The target is a ribosomal protein S18 acetylase RimI-like enzyme from Bacillota; the sequence shown may be one domain of it.

Target sequence: MGVIKNRISESLYPITIRNFVDDDIDYLILRHQILYPAEYGLSSAFVNDVNRVVHQFVGHFDASKECILIAEVDGRRLGSIAISKSDDKTAQLRFFLLEPEARGKGIGKKLIEDALDFCREKGYTHIFLETISKLKTARHIYKSKGFKITHTQENPAWGKDVIEERWDMDL

Starting binder, the first current lead: MSASSLTPAEEEIRRAQMELLAENAKRYYANRGGGKPTEEEAEEVVRQLRDFFRREGFSDELFQEFFRRLRQ

Predicted structure:
Amino acid sequence: MGVIKNRISESLYPITIRNFVDDDIDYLILRHQILYPAEYGLSSAFVNDVNRVVHQFVGHFDASKECILIAEVDGRRLGSIAISKSDDKTAQLRFFLLEPEARGKGIGKKLIEDALDFCREKGYTHIFLETISKLKTARHIYKSKGFKITHTQENPAWGKDVIEERWDMDL
Amino acid sequence: MSASSLTPAEEEIRRAQMELLAENAKRYYANRGGGKPTEEEAEEVVRQLRDFFRREGFSDELFQEFFRRLRQ
């Protein structure tokens, strides 16, 4: 039995960005609970916070002003992004995650672009997000889209040297 | 590995955290239509979480219990 992996180029399959279905909520929660602690050393407090925050968001989800988008290639989930309503004119970008194998392929850029288009279509005039300084790829994408850091704060509950950042942008 | 030095209350918190993570993982794999992770997926989850469990003070017993729950 051969062990050679016959890897077909992933660029042959189109990237699909779609609205979530209920089954995607488990993907959203679990991947944040595994990937971020593994890559960035985040604590069990972060793991519990993610579970709570996602369930709260879904429990009050308003599709007329909010969305959860899932990126897929060949039926495999490769990332997520969400927009929550902060007020009538202000959106919050949340739950932006890229699987390691999806990085460097423009998928993150597409996810953010679609989320921003959704925000403009829904009448938002401002968007913000909260992230941590260790998420270099996401921060690069935010900066490239015109977001700017407006506040930073240490959060030792989530781990050693964890710095939370708020980024803002007018739409 | 030495026995945990956690208080009984800390052990209960760690057990609840392990149980939550295992339940979320089980729901995730059930929703993929397979019901269980593939062997490669299970090995990857184990690899990604071994350092987390050690860093966060989970006992070896809780780590092994997570393994059992994940593969059921």

Every structure and every effect described here is computed by a prediction model judging the interface, and none has been confirmed by experiment.

## Variant 1: positions 32 and 55

Problem: On the binder, R to M at position 32 (first helix) and R to Q at position 55 (second helix) are made together. What happens to binding?

Solution: The pair is predicted to diminish binding strongly, so the lead stays as it is. In the lead, binder R55 hydrogen-bonds through its side chain to the backbone of target P37 and L42 and rests against G41, while R32 only grazes target R77. The variant gets no reliable placement, so its own contacts can't be read. Glutamine is shorter and uncharged, and probably replaces R55 poorly, but the pair doesn't separate the two effects.

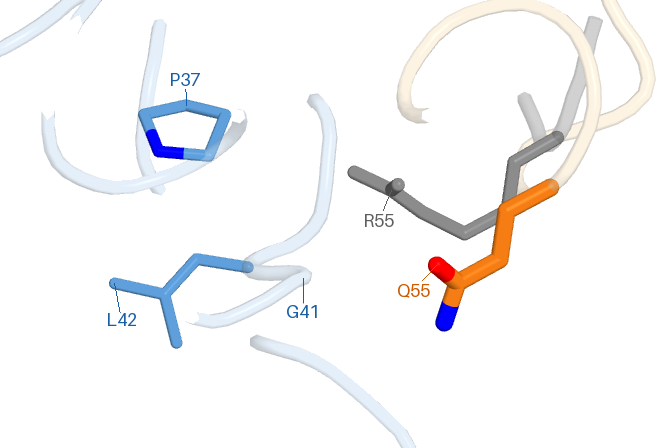
Close-up of R to Q at position 55, with the old side chain in gray, the new one in orange and target residues P37, G41 and L42 in blue. Dashes in these pictures mark polar contacts in a single prediction; a bond that most other predictions lack is treated as absent in the text.

## Variant 2: position 48

Problem: Q to E at position 48, on the binder's second helix, adds a negative charge. Does the charge help?

Solution: Predicted affinity is essentially unchanged, and the lead keeps Q48. That glutamine lies against target I34. The glutamate keeps this contact and adds a salt bridge with target R31, as its charge allows. The contacts don't show why the extra bridge brings no gain.

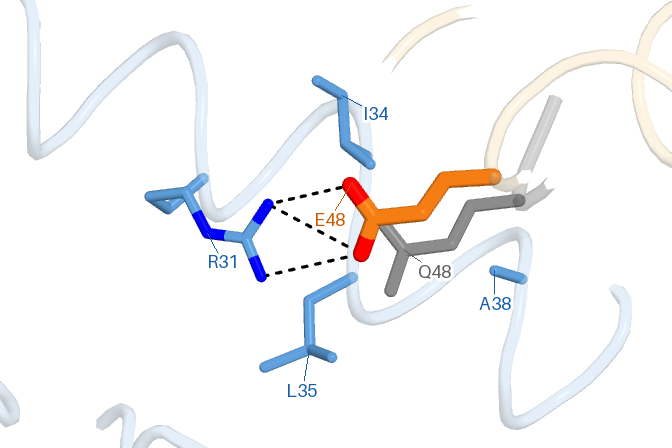
Close-up of Q to E at position 48, with target residues R31, I34, L35 and A38.

## Variant 3: positions 48 and 56

Problem: The same Q to E at position 48 is now joined by E to D at position 56, also on the second helix. Does the pair match the lead?

Solution: No, it is a poorer predicted binder, and neither replacement is kept. Binder E56 touches target S43, and its side chain hydrogen-bonds to the backbone of S44. The model finds no dependable pose for the variant. Since E48 alone is neutral, suspicion falls on D56: aspartate keeps the charge but is one carbon shorter, and may not reach as well. A bad interaction between the two replacements remains possible.

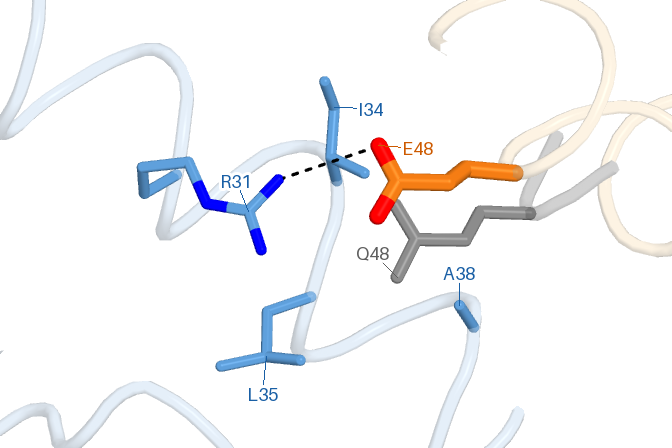
Close-up of Q to E at position 48 in the paired variant, with target residues R31, I34, L35 and A38.

## Variant 4: positions 20 and 56

Problem: L to A at position 20, on the first helix, is combined with E to D at position 56. How does this pair fare?

Solution: Predicted affinity falls, and the lead is unchanged. Binder L20 sits against target N51, and E56 holds the S43 and S44 contacts already described. No trustworthy arrangement emerges for the variant. Alanine offers less surface than leucine and aspartate less reach than glutamate, so either could contribute; this pair can't apportion the loss.

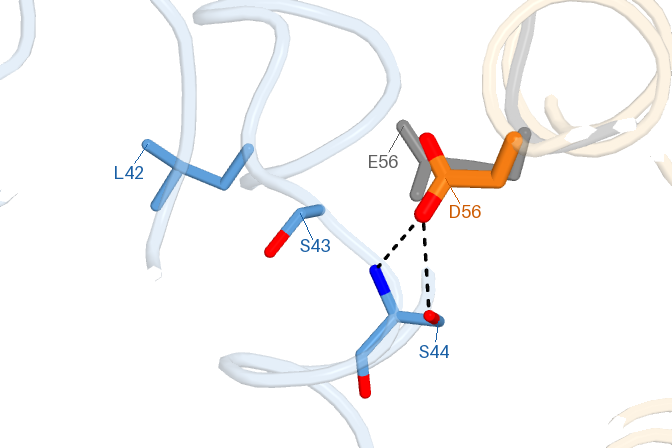
Close-up of E to D at position 56, with target residues L42, S43 and S44.

## Variant 5: positions 21 and 27

Problem: Two first-helix residues change at once: L to Q at position 21 and R to K at position 27. Can the interface absorb both?

Solution: The model says not: the variant is expected to reduce affinity sharply, and the lead stands. Binder L21 lies against target Q33, while R27 forms a salt bridge with target D26. The variant's position at the site is left uncertain. Lysine keeps the positive charge, so the polar glutamine in place of a greasy leucine may be the costlier change, though the two are not tested apart.

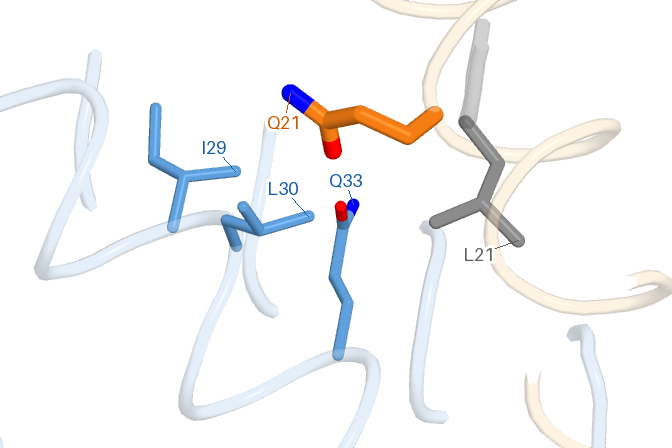
Close-up of L to Q at position 21, with target residues I29, L30 and Q33.

## Variant 6: position 28

Problem: Y to Q at position 28, on the first helix, trades an aromatic ring for a polar amide. Is the ring needed?

Solution: It appears so. This replacement is predicted to diminish binding severely, and Y28 stays. The tyrosine contacts target D26, Y27 and L30, and the variant has no pose worth reading. Glutamine lacks the broad ring, which likely leaves these three neighbors poorly covered.

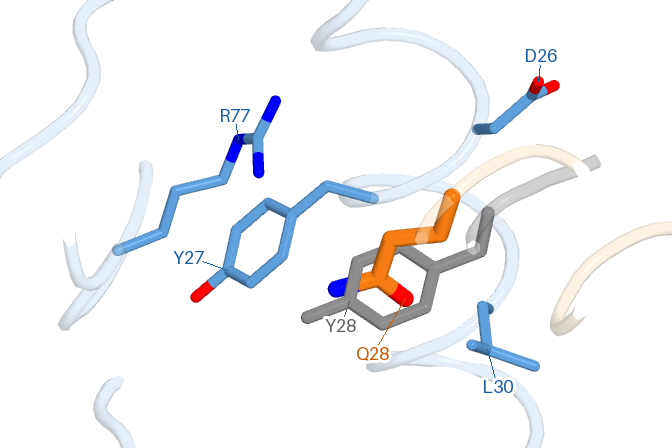
Close-up of Y to Q at position 28, with target residues D26, Y27, L30 and R77.

## Variant 7: position 24

Problem: N to D at position 24, on the first helix, keeps the size almost the same but swaps an amide for a negative charge. Does the swap matter?

Solution: A great deal, by this prediction: affinity is expected to drop steeply, and N24 remains. The asparagine hydrogen-bonds to target Q33 and N51. Without a firm pose for the variant, the fate of those bonds is unknown. One inference is that an amide, able both to give and to accept hydrogen bonds, suits these two amide partners better than a carboxylate.

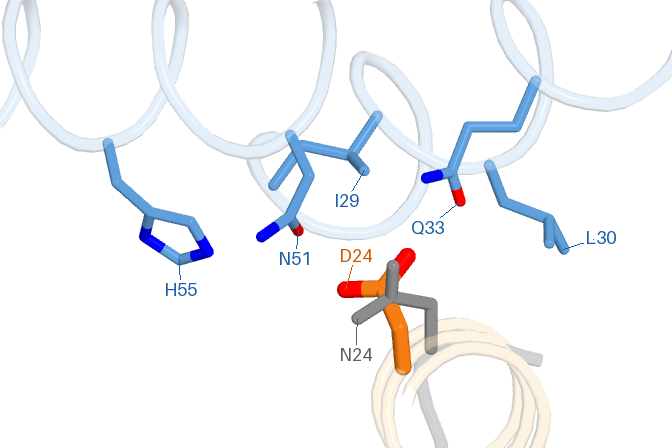
Close-up of N to D at position 24, the variant laid onto the earlier design's pose, with target residues I29, L30, Q33, N51 and H55.

## Variant 8: position 56

Problem: E to S at position 56, on the second helix, gives a small, neutral side chain. Can it stand in for glutamate?

Solution: The replacement is a far poorer predicted binder, so E56 is retained. What is at stake is the touch on target S43 and the side-chain hydrogen bond to the backbone of S44. The variant can't be placed with confidence. Serine can still hydrogen-bond, but it is much shorter, and probably falls short of the target here.

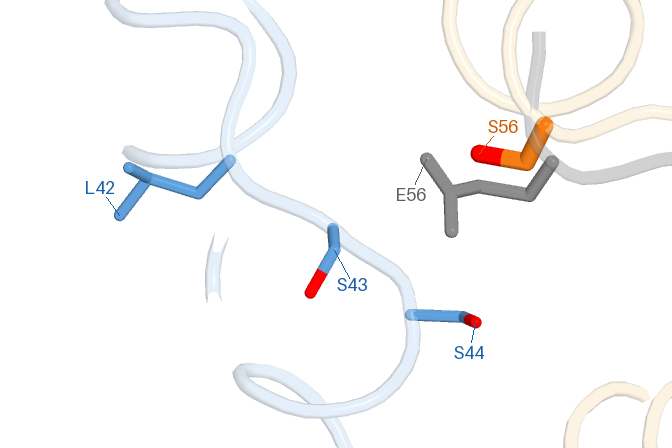
Close-up of E to S at position 56, with target residues L42, S43 and S44.

## Variant 9: position 24

Problem: Position 24 is tried again, this time N to H. Does a bulkier polar ring serve?

Solution: Predicted affinity falls heavily, and N24 is kept once more. The lead's hydrogen bonds to target Q33 and N51 are again the contacts at risk, and again the variant lacks a clear pose. Histidine is polar but larger, and may not fit where asparagine does.

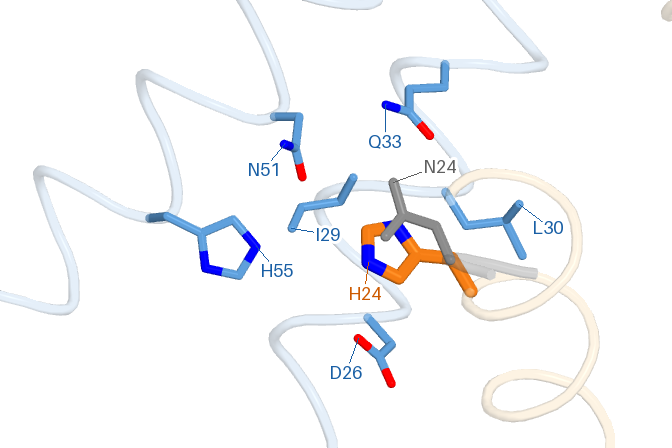
Close-up of N to H at position 24, with target residues D26, I29, L30, Q33, N51 and H55.

## Variant 10: positions 31 and 46

Problem: N to S at position 31 (first helix) is paired with V to A at position 46 (second helix). Both side chains get smaller. What follows?

Solution: The pair is predicted to boost binding, and both replacements pass into the current lead. Binder S31 still touches target D23, but N31's hydrogen bond to D26 is gone, as is the one from Q17 to S44. Position 46 has no steady target contact before or after. The contacts therefore don't explain the gain, and it can't be assigned to either replacement.

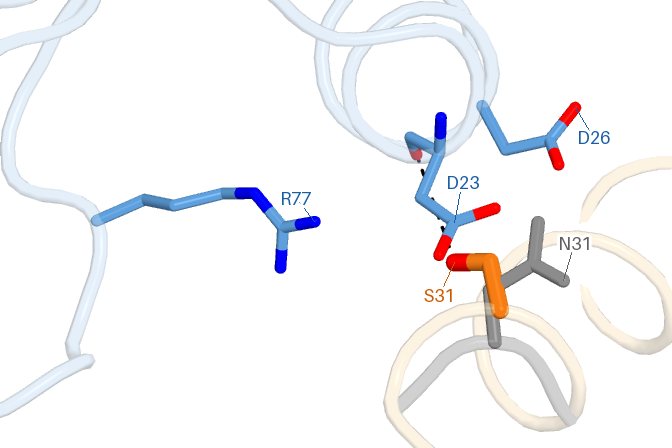
Close-up of N to S at position 31, with target residues D23, D26 and R77.

## Variant 11: positions 24 and 49

Problem: On the new lead, N to D at position 24 returns alongside L to F at position 49, on the second helix. How does the combination do?

Solution: It is a poorer predicted binder, and neither change is carried forward. This time the pose is readable. Binder D24 keeps hydrogen bonds to target Q33 and N51, F49 spreads from I34 to L30 and Q33 as well, and Q48 gains a bond to R31. Against that, E56 loses its bond to S44. That loss may weigh on the result, but the pair leaves open which replacement is to blame.

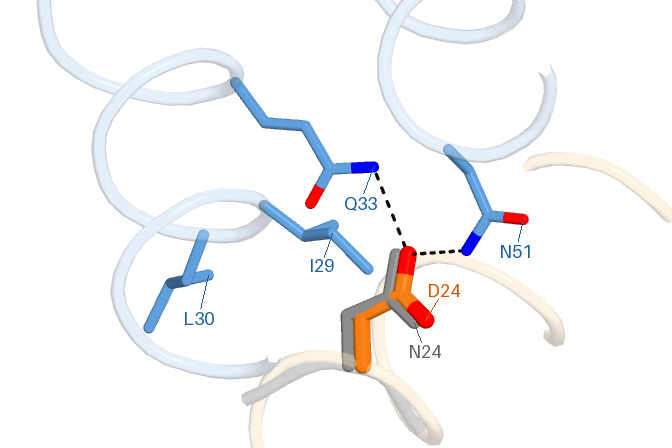
Close-up of N to D at position 24 in the paired variant, with target residues I29, L30, Q33 and N51.

## Variant 12: position 20

Problem: L to M at position 20, on the first helix, exchanges one greasy side chain for a longer, more flexible one. Does that change anything?

Solution: The replacement is expected to enhance affinity, and M20 joins the lead. Where leucine touches only target N51, methionine meets V47, N48 and N51. Its extra length plausibly accounts for the wider contact.

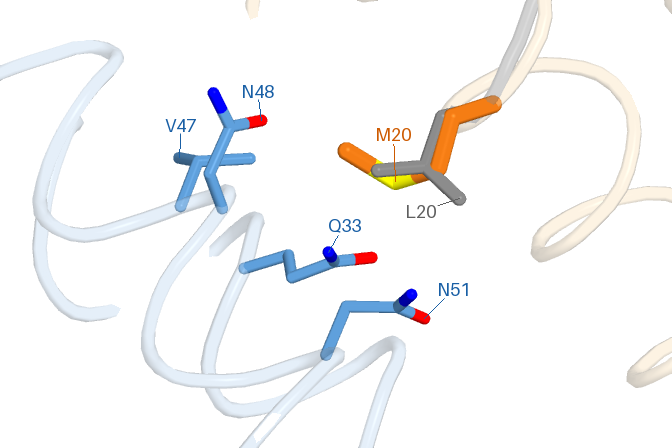
Close-up of L to M at position 20, with target residues Q33, V47, N48 and N51.

## Variant 13: positions 27 and 49

Problem: R to G at position 27 (first helix) and L to S at position 49 (second helix) both strip away side chain. What is the cost?

Solution: Binding is predicted to weaken greatly, and the lead keeps R27 and L49. The salt bridge from R27 to target D26 disappears, leaving G27 scarcely in contact, and S49 hardly reaches I34. A new hydrogen bond from S31 to the backbone of D23 doesn't make up for this. Losing charge at one site and greasy surface at the other likely both hurt, in unknown shares.

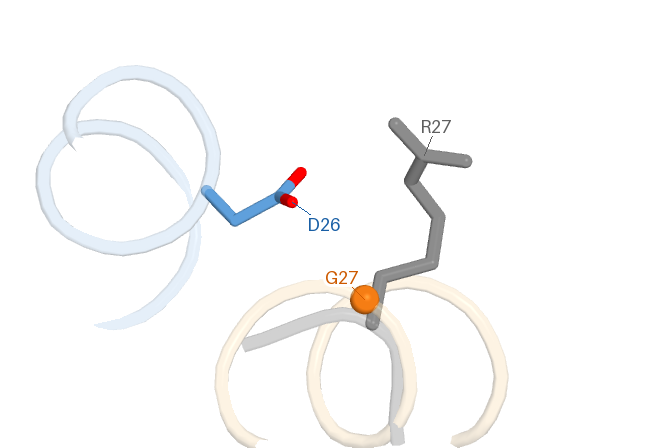
Close-up of R to G at position 27, with target residue D26.

## Variant 14: position 31

Problem: S to Y at position 31 puts a large aromatic ring where the lead has a small serine. Does size pay here?

Solution: Predicted affinity barely moves, and S31 stays. Serine and tyrosine alike touch target D23 and nothing more, so the added bulk seems to find no new partner.

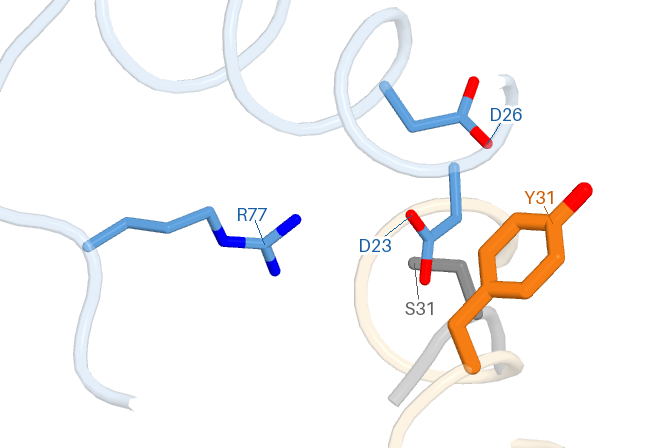
Close-up of S to Y at position 31, with target residues D23, D26 and R77.

## Variant 15: position 28

Problem: Position 28 is revisited with Y to N, a short polar side chain. Is the outlook any different from glutamine's?

Solution: No; this too is predicted to diminish binding severely, and the tyrosine holds its place. Its contacts with target D26, Y27 and L30 are those at risk, though the variant's pose is too unsure to read. As with glutamine, the missing ring is the likely reason.

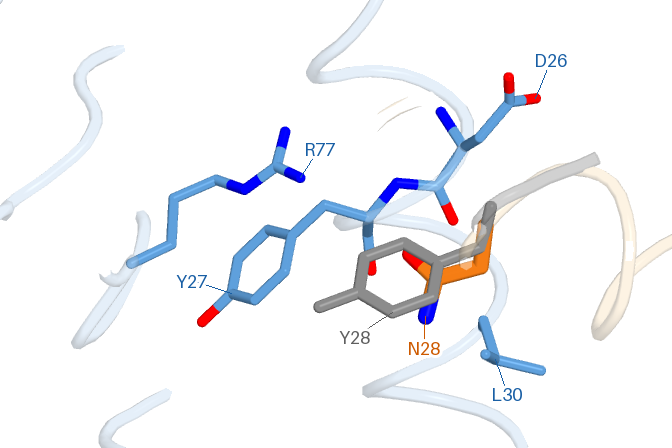
Close-up of Y to N at position 28, the variant laid onto the earlier design's pose, with target residues D26, Y27, L30 and R77.

## Variant 16: position 49

Problem: L to F at position 49 is now made alone. What does the ring do without a partner change?

Solution: Predicted affinity rises, and F49 enters the lead. Leucine contacts only target I34; phenylalanine also reaches L30 and Q33, probably because its ring offers more greasy surface. The result also casts more doubt on D24 in the earlier pair, although that test used a lead without M20.

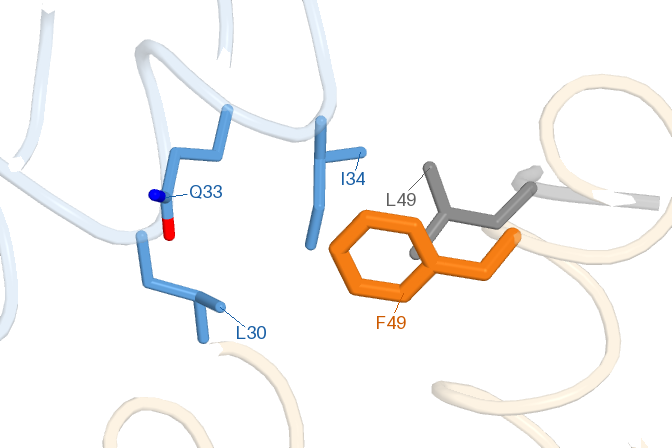
Close-up of L to F at position 49, with target residues L30, Q33 and I34.

## Variant 17: position 25

Problem: A to F at position 25, on the first helix, brings in another large ring. Does it repeat the success at position 49?

Solution: Far from it: the variant is a much poorer predicted binder, and A25 remains. The alanine sits against target L30, yet the larger phenylalanine hardly touches it. F49 also loses L30, and Q48 loses its hydrogen bond to R31. The ring is probably too bulky for this spot and disturbs its neighbors.

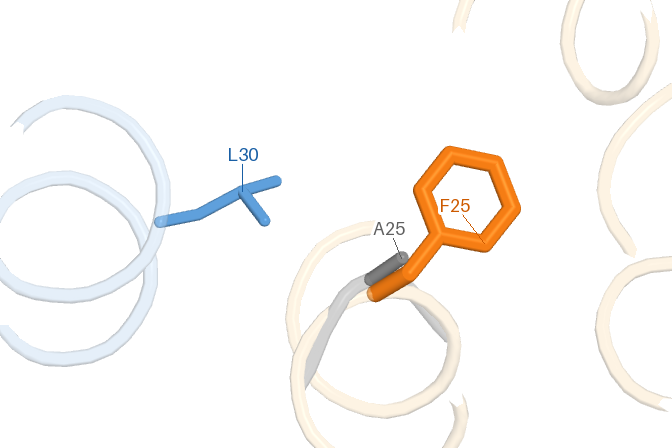
Close-up of A to F at position 25, with target residue L30.

## The best design and what this target wants

The overall best carries S31, A46, M20 and F49, and is predicted to bind far better than the starting design.

Final binder: MSASSLTPAEEEIRRAQMEMLAENAKRYYASRGGGKPTEEEAEEVARQFRDFFRREGFSDELFQEFFRRLRQ

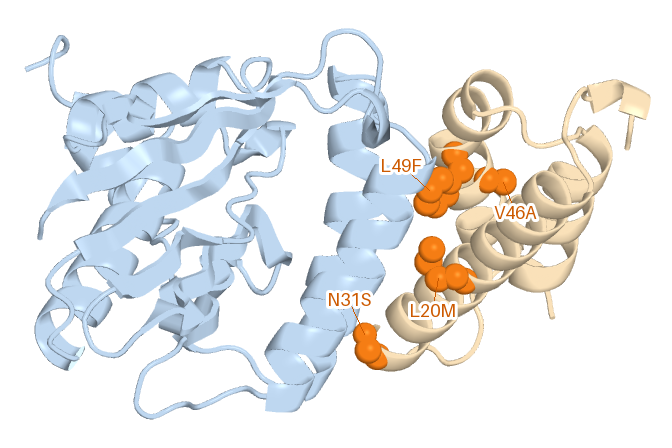
The whole final complex, with the target in pale blue, the binder in pale orange and the side chains that differ from the start as orange spheres.

The predictions favor a two-helix face with greasy contacts at its center and polar ones around them. On the first helix, they favor a long, flexible greasy side chain at 20, asparagine at 24, small alanine at 25 and tyrosine at 28. Both replacements tried alone at 24, and both at 28, are costly. Leucine at 21 and a positive charge at 27 look valuable, but they are tested only in pairs. Position 31 is tolerant: serine and tyrosine score alike.

On the second helix, phenylalanine at 49 is favored, covering target L30, Q33 and I34. F52, which lies against P37, S43, S44 and V47, is never varied, so its importance is only inferred. Glutamate at 56 is favored over serine, and probably over aspartate, which appears only in pairs. Arginine at 55 probably matters too, though its only test also changes position 32. At 48, glutamine and glutamate serve equally well when changed alone.

What the predictions advise against is bulk at 25, loss of the ring at 28, and trading the amide at 24 for a charge or a larger ring. More contacts are not a sure guide: a new salt bridge at 48 adds nothing, and the pair at 31 and 46 improves the prediction while losing hydrogen bonds.